Design review: a nanobody against signal recognition particle 19 kDa protein

Target, from Methanopyri: MAETPTVKLKGKDRIVVWPAYFDADRSRSEGRKVPKRLAVRNPRLTELRHIAEKLGLNPKVQRDKRYPKRWWDDKGRLIVDKVESKRKTLLMIAEKLKERRES

Starting nanobody: DVQLVESGGGVVQPGGSLRLSCVASGYTVSIFSHGWYRQAPGKEREKVAHIYLNGSTDYADSAKGRFTISRDESKNTVYLQMNSLRPEDTAAYYCRALDYDTGRTYWGQGTLVTVSS

Modelled complex:
């Protein structure tokens, strides 16, 4: 069994990733940051974490602790490693998210 | 303009190997993601392998351990090395590129792989 090499981008910037960035039901002014054809309905924080892990982006989940009883509201964000730019990193995530949803 | 040209398909016996090539023009392969897809007669096109900007790869379960996607920036080419080929691998194989700047997807015209005894 081959271990996946850890490509650490030591000293590289990290970026904030919000689920709204990928939400097909939002306009860009409402927070979507990827093209609609790469967006999905109701993107979930846990789904995005899994995808970022598979992409080797070392995700860290930051949930909104002020609202612990809002079980229906998947509020929170990820912190992930940046790959060249925030836009390219978001598009990598969007590509894998869209593929997973359509499989 | 962006163009993708596949080659390397052919007829091979079960257990054999082929290396598919996808030569890109109009962009540098290091700035797009790439994948190989296949479509057998009467079936939907399915992902075989994918390579992301940072070098991370994905493989379909049917391809794991047998196929390897790679890219060579000096030749502006994406490869699919296919080993231990089976009759079920018979399909048209397509190269796909995603432009991270626009989100647009580009496809090649395909190359035919036939695995038969």
């Amino acid at each position: 069994m081959a271990e996946t090499p850890t490509v650490k981008l030591k000293g590289k910037d990290r970026i904030v990733v919000w689920p709204a960035y990928f939400d097909a039901d939002r306009s860009r002014s409402e927070g979507r940051k990827v093209p609609k054809r790469l967006a999905v309905r109701n993107p979930r924080l846990t789904e995005l974490r899994h995808i970022a892990e598979k992409l080797g982006l070392n995700p860290k989940v930051q949930r909104d602790k002020r609202y612990p009883k809002r079980w229906w509201d998947d509020k929170g964000r990820l912190i992930v490693d940046k790959v060249e730019s925030k836009r390219k990193t978001l598009l990598m995530i969007a590509e894998k998210l869209k593929e997973r949803r359509e499989s | 303009d962006v163009q993708l040209v596949e080659s390397g398909g052919g007829v091979v016996q079960p257990g054999g190997s082929l290396r598919l090539s996808c030569v890109a023009s109009g962009y540098t392969v290091s700035i797009f993601s790439h994948g190989w897809y296949r479509q057998a007669p009467g079936k939907e096109r399915e992902k075989v392998a994918h390579i992301y900007l940072n070098g991370s790869t994905d493989y379909a379960d049917s391809a794991k351990g047998r196929f390897t996607i790679s890219r060579d920036e000096s030749k502006n080419t994406v490869y699919l090395q296919m080993n231990s080929l089976r009759p079920e691998d018979t399909a048209a194989y397509y190269c796909r590129a995603l432009d991270y700047d626009t989100g647009r997807t580009y496809w090649g015209q395909g190359t035919l792989v036939t695995v038969s005894s």

The site is mainly helical, with hydrophobic target residues L55, L91 and M92 among charged R87, K88, E95, K96 and E99. Loop residues R37 and V83 also contribute, and the binder engages mostly through CDR2 and CDR3. Numbering is sequential along each chain, without an antibody scheme.

All structures and effects on binding are computed rather than measured. Each variant carries binder substitutions made in the parent sequence, the best design up to that point.

Variant 1. R changes to I at position 96 and D to P at 101, in CDR3, where the original residues form salt bridges with target E95 and R87, respectively. With both substitutions included, the binder is predicted to fall far below the parent sequence. No reliable binding mode emerges. Lost charge pairing or a loop distorted by proline could be responsible.

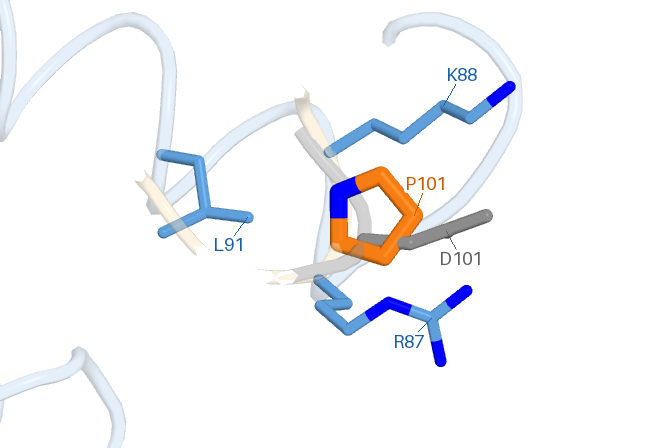
D to P at 101, overlaid on the parent's pose near target R87, K88 and L91, with the old side chain gray, the new one orange and target residues blue. These views use one predicted model apiece and draw its polar contacts as dashes; the text follows the consensus of the predictions, so the two can differ.

Variant 2. D changes to K at position 58 in CDR2, replacing the salt-bridge partner of target K96. Predicted binding is greatly diminished. The complex cannot be placed with confidence, plausibly because the new lysine repels the target lysine that aspartate attracts.

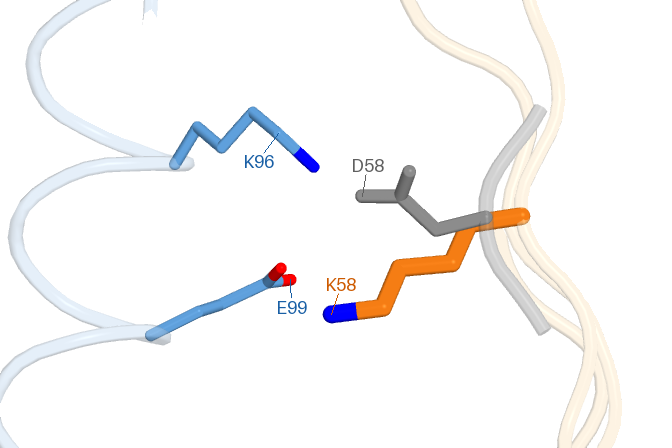
D to K at 58, with target K96 and E99.

Variant 3. I changes to S at position 31 in CDR1, and L to I at 53 in CDR2. Binder I31 only grazes target K88, while L53 rests against target V83, K88 and M92. The pair yields a binder predicted to grip far more firmly. Both positions keep the same partners, so contacts do not explain the gain, and neither substitution can be credited alone. Both carry forward.

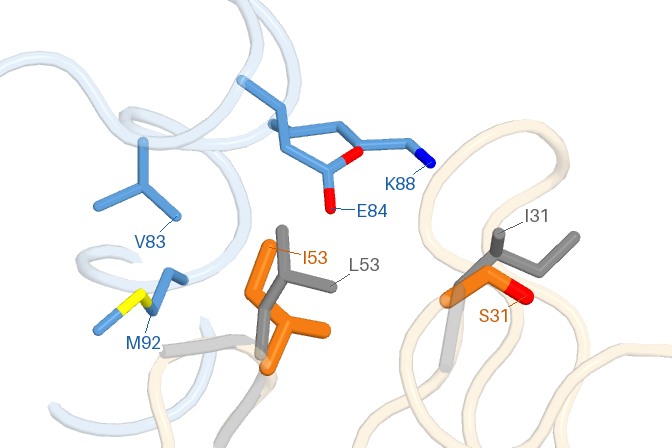
L to I at 53 and I to S at 31, with target V83, E84, K88 and M92.

Variant 4. G changes to L at position 103 in CDR3, where the glycine backbone hydrogen-bonds to target R37. The computed effect is a clear improvement over the parent sequence. Leucine lies against target P35, R37 and L91, although binder Y100 loses some packing on target E95. The added side chain probably covers nonpolar surface that glycine cannot reach, and it is kept.

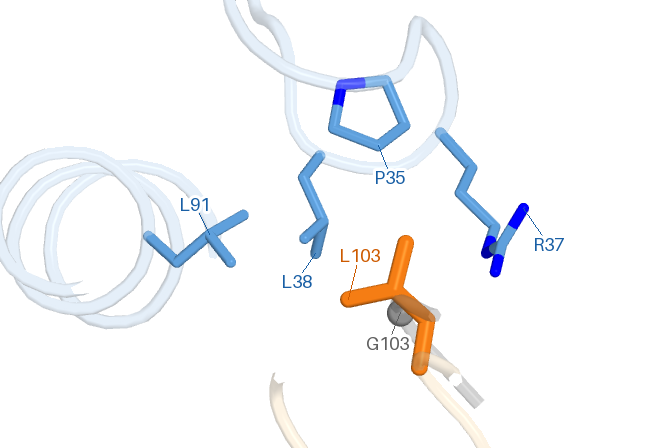
G to L at 103, with target P35, R37, L38 and L91.

Variant 5. L changes to R at position 98 and D to R at 101. Binder L98 leans on target E95, and D101 holds target R87 by a salt bridge and a backbone hydrogen bond. Swap in both and the modelled binder ends up much weaker. Binder R98 sits near the like charge of target R37, R101 hardly reaches target R87, and H50 loses its hydrogen bond to target E95. Added positive charge seems ill suited to this basic region.

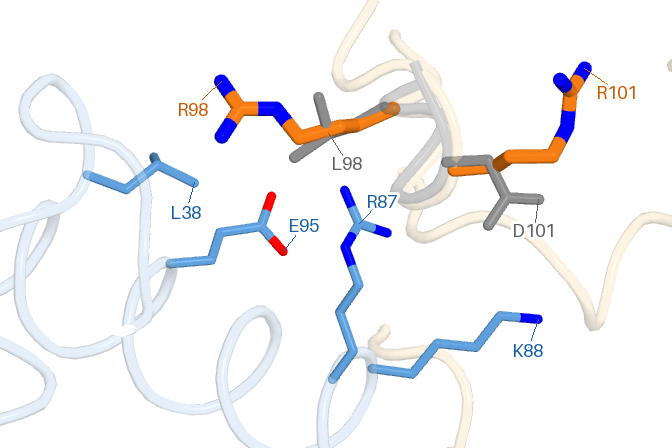
D to R at 101 and L to R at 98, with target L38, R87, K88 and E95.

Variant 6. I changes to T at position 53 and D to W at 101, replacing residues that contact target V83, K88 and M92, and target R87, respectively. With these included, the binder is expected to underperform the parent sequence badly. Threonine retains only K88. Tryptophan keeps the backbone bond to R87 and lies against it, but cannot pair with its charge. Either the lost hydrophobic contact or the lost salt bridge could account for the drop.

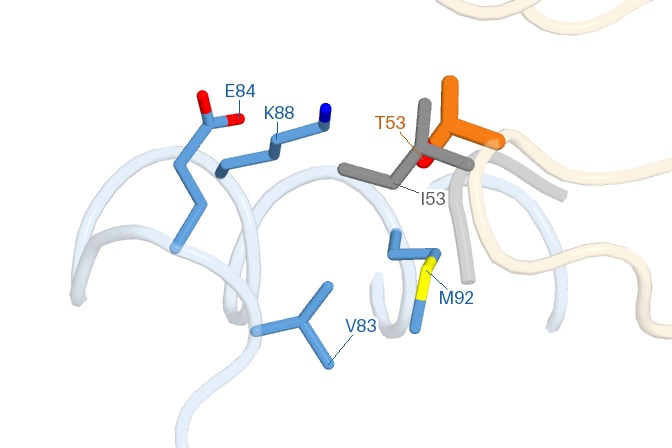
I to T at 53, with target V83, E84, K88 and M92.

Variant 7. D changes to P at position 58, where aspartate pairs with target K96 but also lies near the like charge of target E99. Computed binding is sharply diminished. Proline scarcely meets K96, and binder S56 shifts its hydrogen bond from the backbone of target L55 to that of K54. Since neutral and positive replacements both fare poorly, the salt bridge likely outweighs any repulsion from E99, though proline may also strain the backbone.

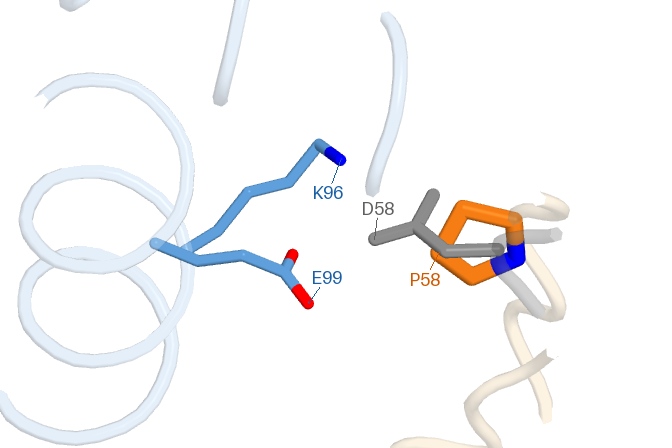
D to P at 58, with target K96 and E99.

Variant 8. Y changes to W at position 100 in CDR3. The tyrosine nestles against target K88, L91 and M92, hydrogen-bonds to target E95 and makes a backbone bond to target R87. The substitution yields a binder predicted to grip less firmly. Tryptophan keeps the packing and backbone bond, but it, S33 and H50 on the binder all lack hydrogen bonds to E95. Losing that polar network probably costs more than a new salt bridge from binder D101 to target K88 returns.

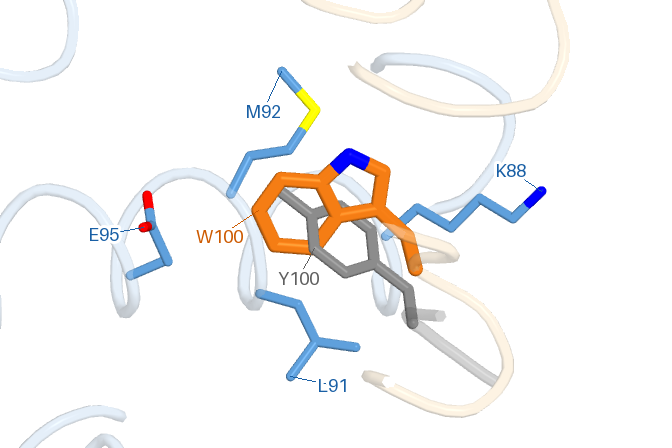
Y to W at 100, with target K88, L91, M92 and E95.

Variant 9. Y changes to E at position 100, replacing the ring that covers target L91 and M92. Predicted engagement is greatly reduced relative to the parent sequence. No dependable complex is obtained. Glutamate would put a charge on hydrophobic surface, beside the like charge of target E95.

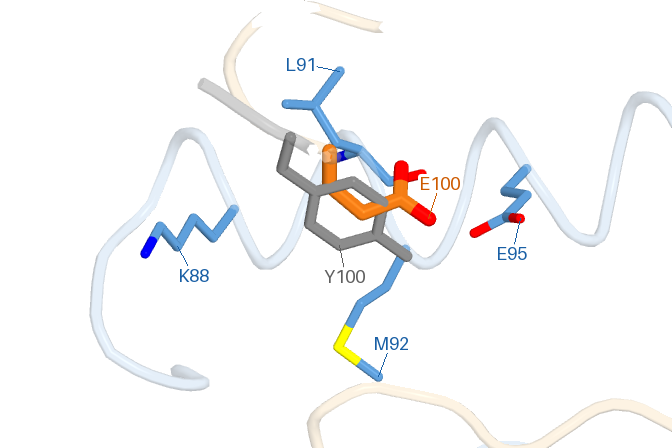
Y to E at 100, overlaid on the parent's pose, with target K88, L91, M92 and E95.

Variant 10. Y changes to F at position 100, removing only the hydroxyl, tyrosine's hydrogen-bond donor to target E95. With phenylalanine swapped in, the binder is modelled as weaker. The ring still contacts target L91, M92 and E95, but binder S33 and H50 again lose their bonds to E95. This suggests that the hydroxyl helps organize the surrounding network.

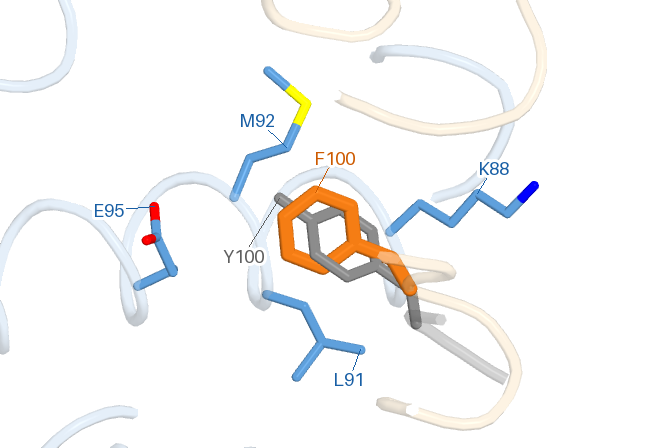
Y to F at 100, with target K88, L91, M92 and E95.

Variant 11. T changes to D at position 102 in CDR3, where threonine just brushes target R37. With this included, the binder is expected to track the parent sequence closely. Aspartate finds no lasting partner, so its charge apparently goes unused. The substitution is not kept.

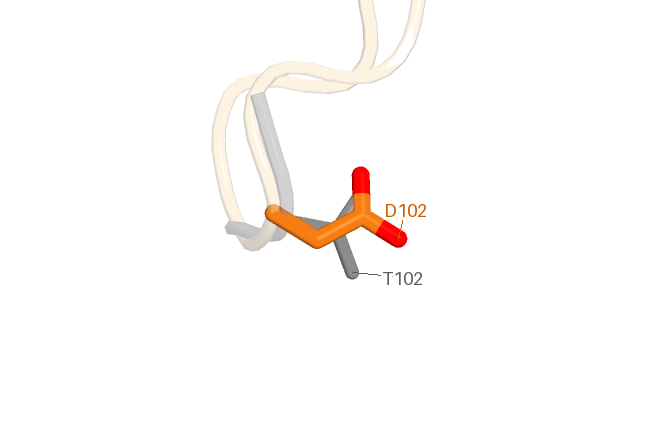
T to D at 102, with no target residue close enough to draw.

Variant 12. Y changes to I at position 100, replacing the aromatic residue that spans target R87, K88, L91, M92 and E95. Predicted binding is diminished. Isoleucine reaches only K88 and L91, and new contacts elsewhere, including a hydrogen bond from binder Y52 to target E99, do not compensate. Hydrophobicity alone seems insufficient here.

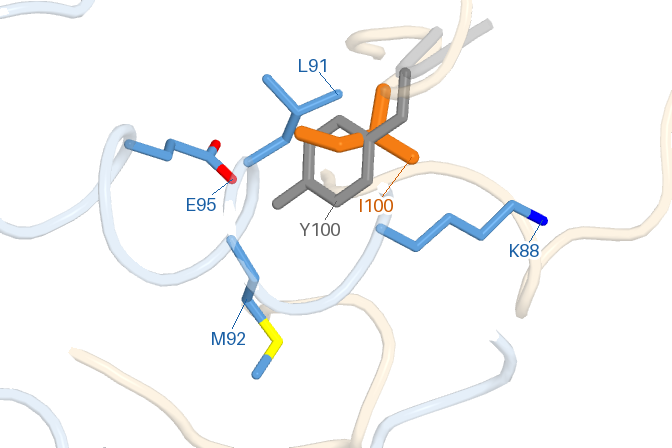
Y to I at 100, with target K88, L91, M92 and E95.

Variant 13. L changes to V at position 103, where leucine contacts target P35, R37 and L91. This yields a binder predicted to grip about as firmly. Valine keeps P35 and R37, trades L91 for target L38 and makes a backbone hydrogen bond to R37. Either aliphatic side chain seems to suit this patch, and the parent sequence retains leucine.

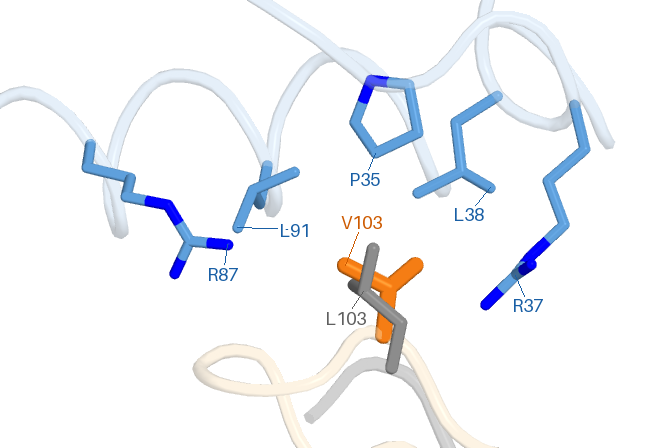
L to V at 103, with target P35, R37, L38, R87 and L91.

Variant 14. Y changes to R at position 100 and D to H at 101, replacing both the ring on target L91 and M92 and the acid paired with target R87. Computed engagement is far below that of the parent sequence. The binding mode is uncertain. Losing the ring, losing the acid or bringing arginine near target R87 and K88 could each contribute.

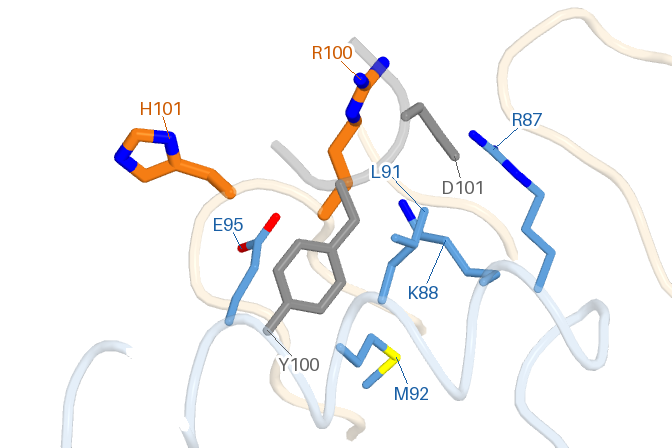
Y to R at 100 and D to H at 101, with target R87, K88, L91, M92 and E95.

Variant 15. F changes to A at position 32 in CDR1, where phenylalanine has no persistent target contact. Swap in alanine and the binder is predicted to be stronger. Alanine also stays off the target, while binder D101 switches its salt bridge from target R87 to K88. A K88 bridge appears in weaker variants too, so the contacts leave the gain unexplained. The substitution carries forward.

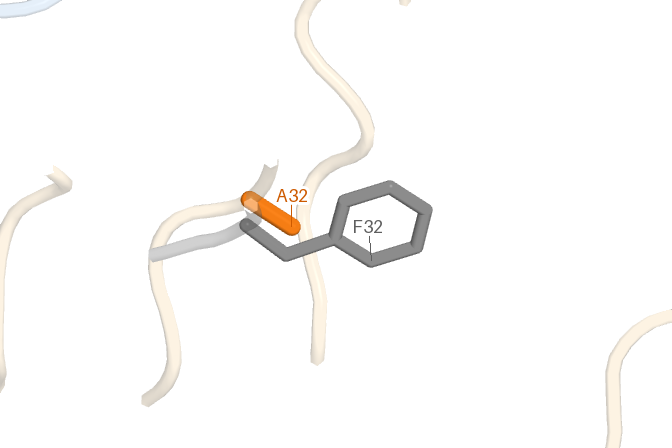
F to A at 32, with no target residue close enough to draw.

Variant 16. I changes to V at position 53 and S to G at 56, in CDR2. Binder I53 contacts target V83, K88 and M92, and S56 rests on target L55. With both included, the binder is expected to fall well short of the parent sequence. Valine keeps only M92, glycine makes no stable contact, and binder R96 and D101 lose their salt bridges. Trimming the two side chains together probably loosens the fit.

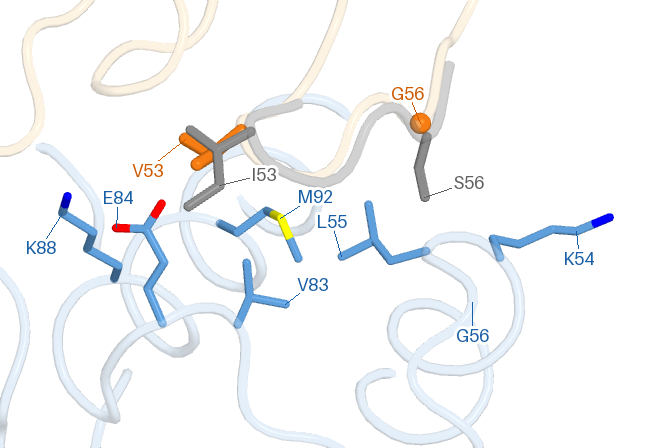
I to V at 53 and S to G at 56, with target L55, V83, K88 and M92.

Variant 17. R changes to N at position 96, replacing a salt-bridge partner of target E95. Predicted binding is essentially unaffected. Asparagine makes no sustained contact, so this bridge appears dispensable, perhaps because E95 has other partners. That points tentatively to proline in variant 1, although isoleucine at 96 is never tested alone. The parent sequence keeps arginine.

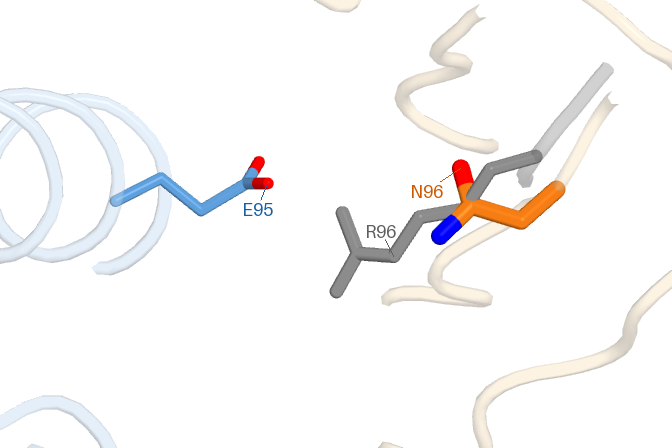
R to N at 96, with target E95.

The best design is variant 15, combining I to S at 31, F to A at 32, L to I at 53 and G to L at 103. It has a confidently modelled interface and is predicted to bind far better than the start.

Final nanobody: DVQLVESGGGVVQPGGSLRLSCVASGYTVSSASHGWYRQAPGKEREKVAHIYINGSTDYADSAKGRFTISRDESKNTVYLQMNSLRPEDTAAYYCRALDYDTLRTYWGQGTLVTVSS

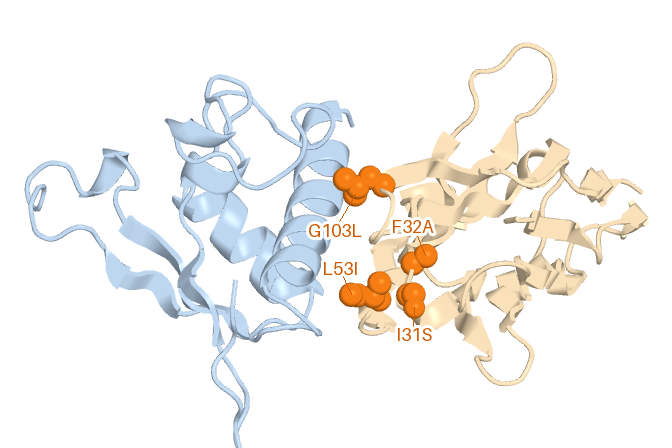
The final complex, with the target pale blue, the binder pale orange and side chains that differ from the start as orange spheres.

The predictions favor a binder that covers the hydrophobic surface around target L91 and M92 while pairing with nearby charges. Tyrosine at binder position 100 does both, joining binder S33 and H50 in hydrogen-bonding to target E95. They also favor aspartate at 58 opposite target K96, and leucine or valine at 103 against the target's P35 and R37 loop. Isoleucine at 53 against target V83 and M92, and aspartate at 101 near target R87 and K88, look worth keeping, though neither position is varied alone.

Small residues at binder positions 31 and 32 accompany predicted gains for unclear reasons, while 96 and 102 each tolerate a polar replacement. The predictions argue against replacing binder Y100 or D58, shrinking 53 and 56 together, or adding positive charge opposite the target's basic residues.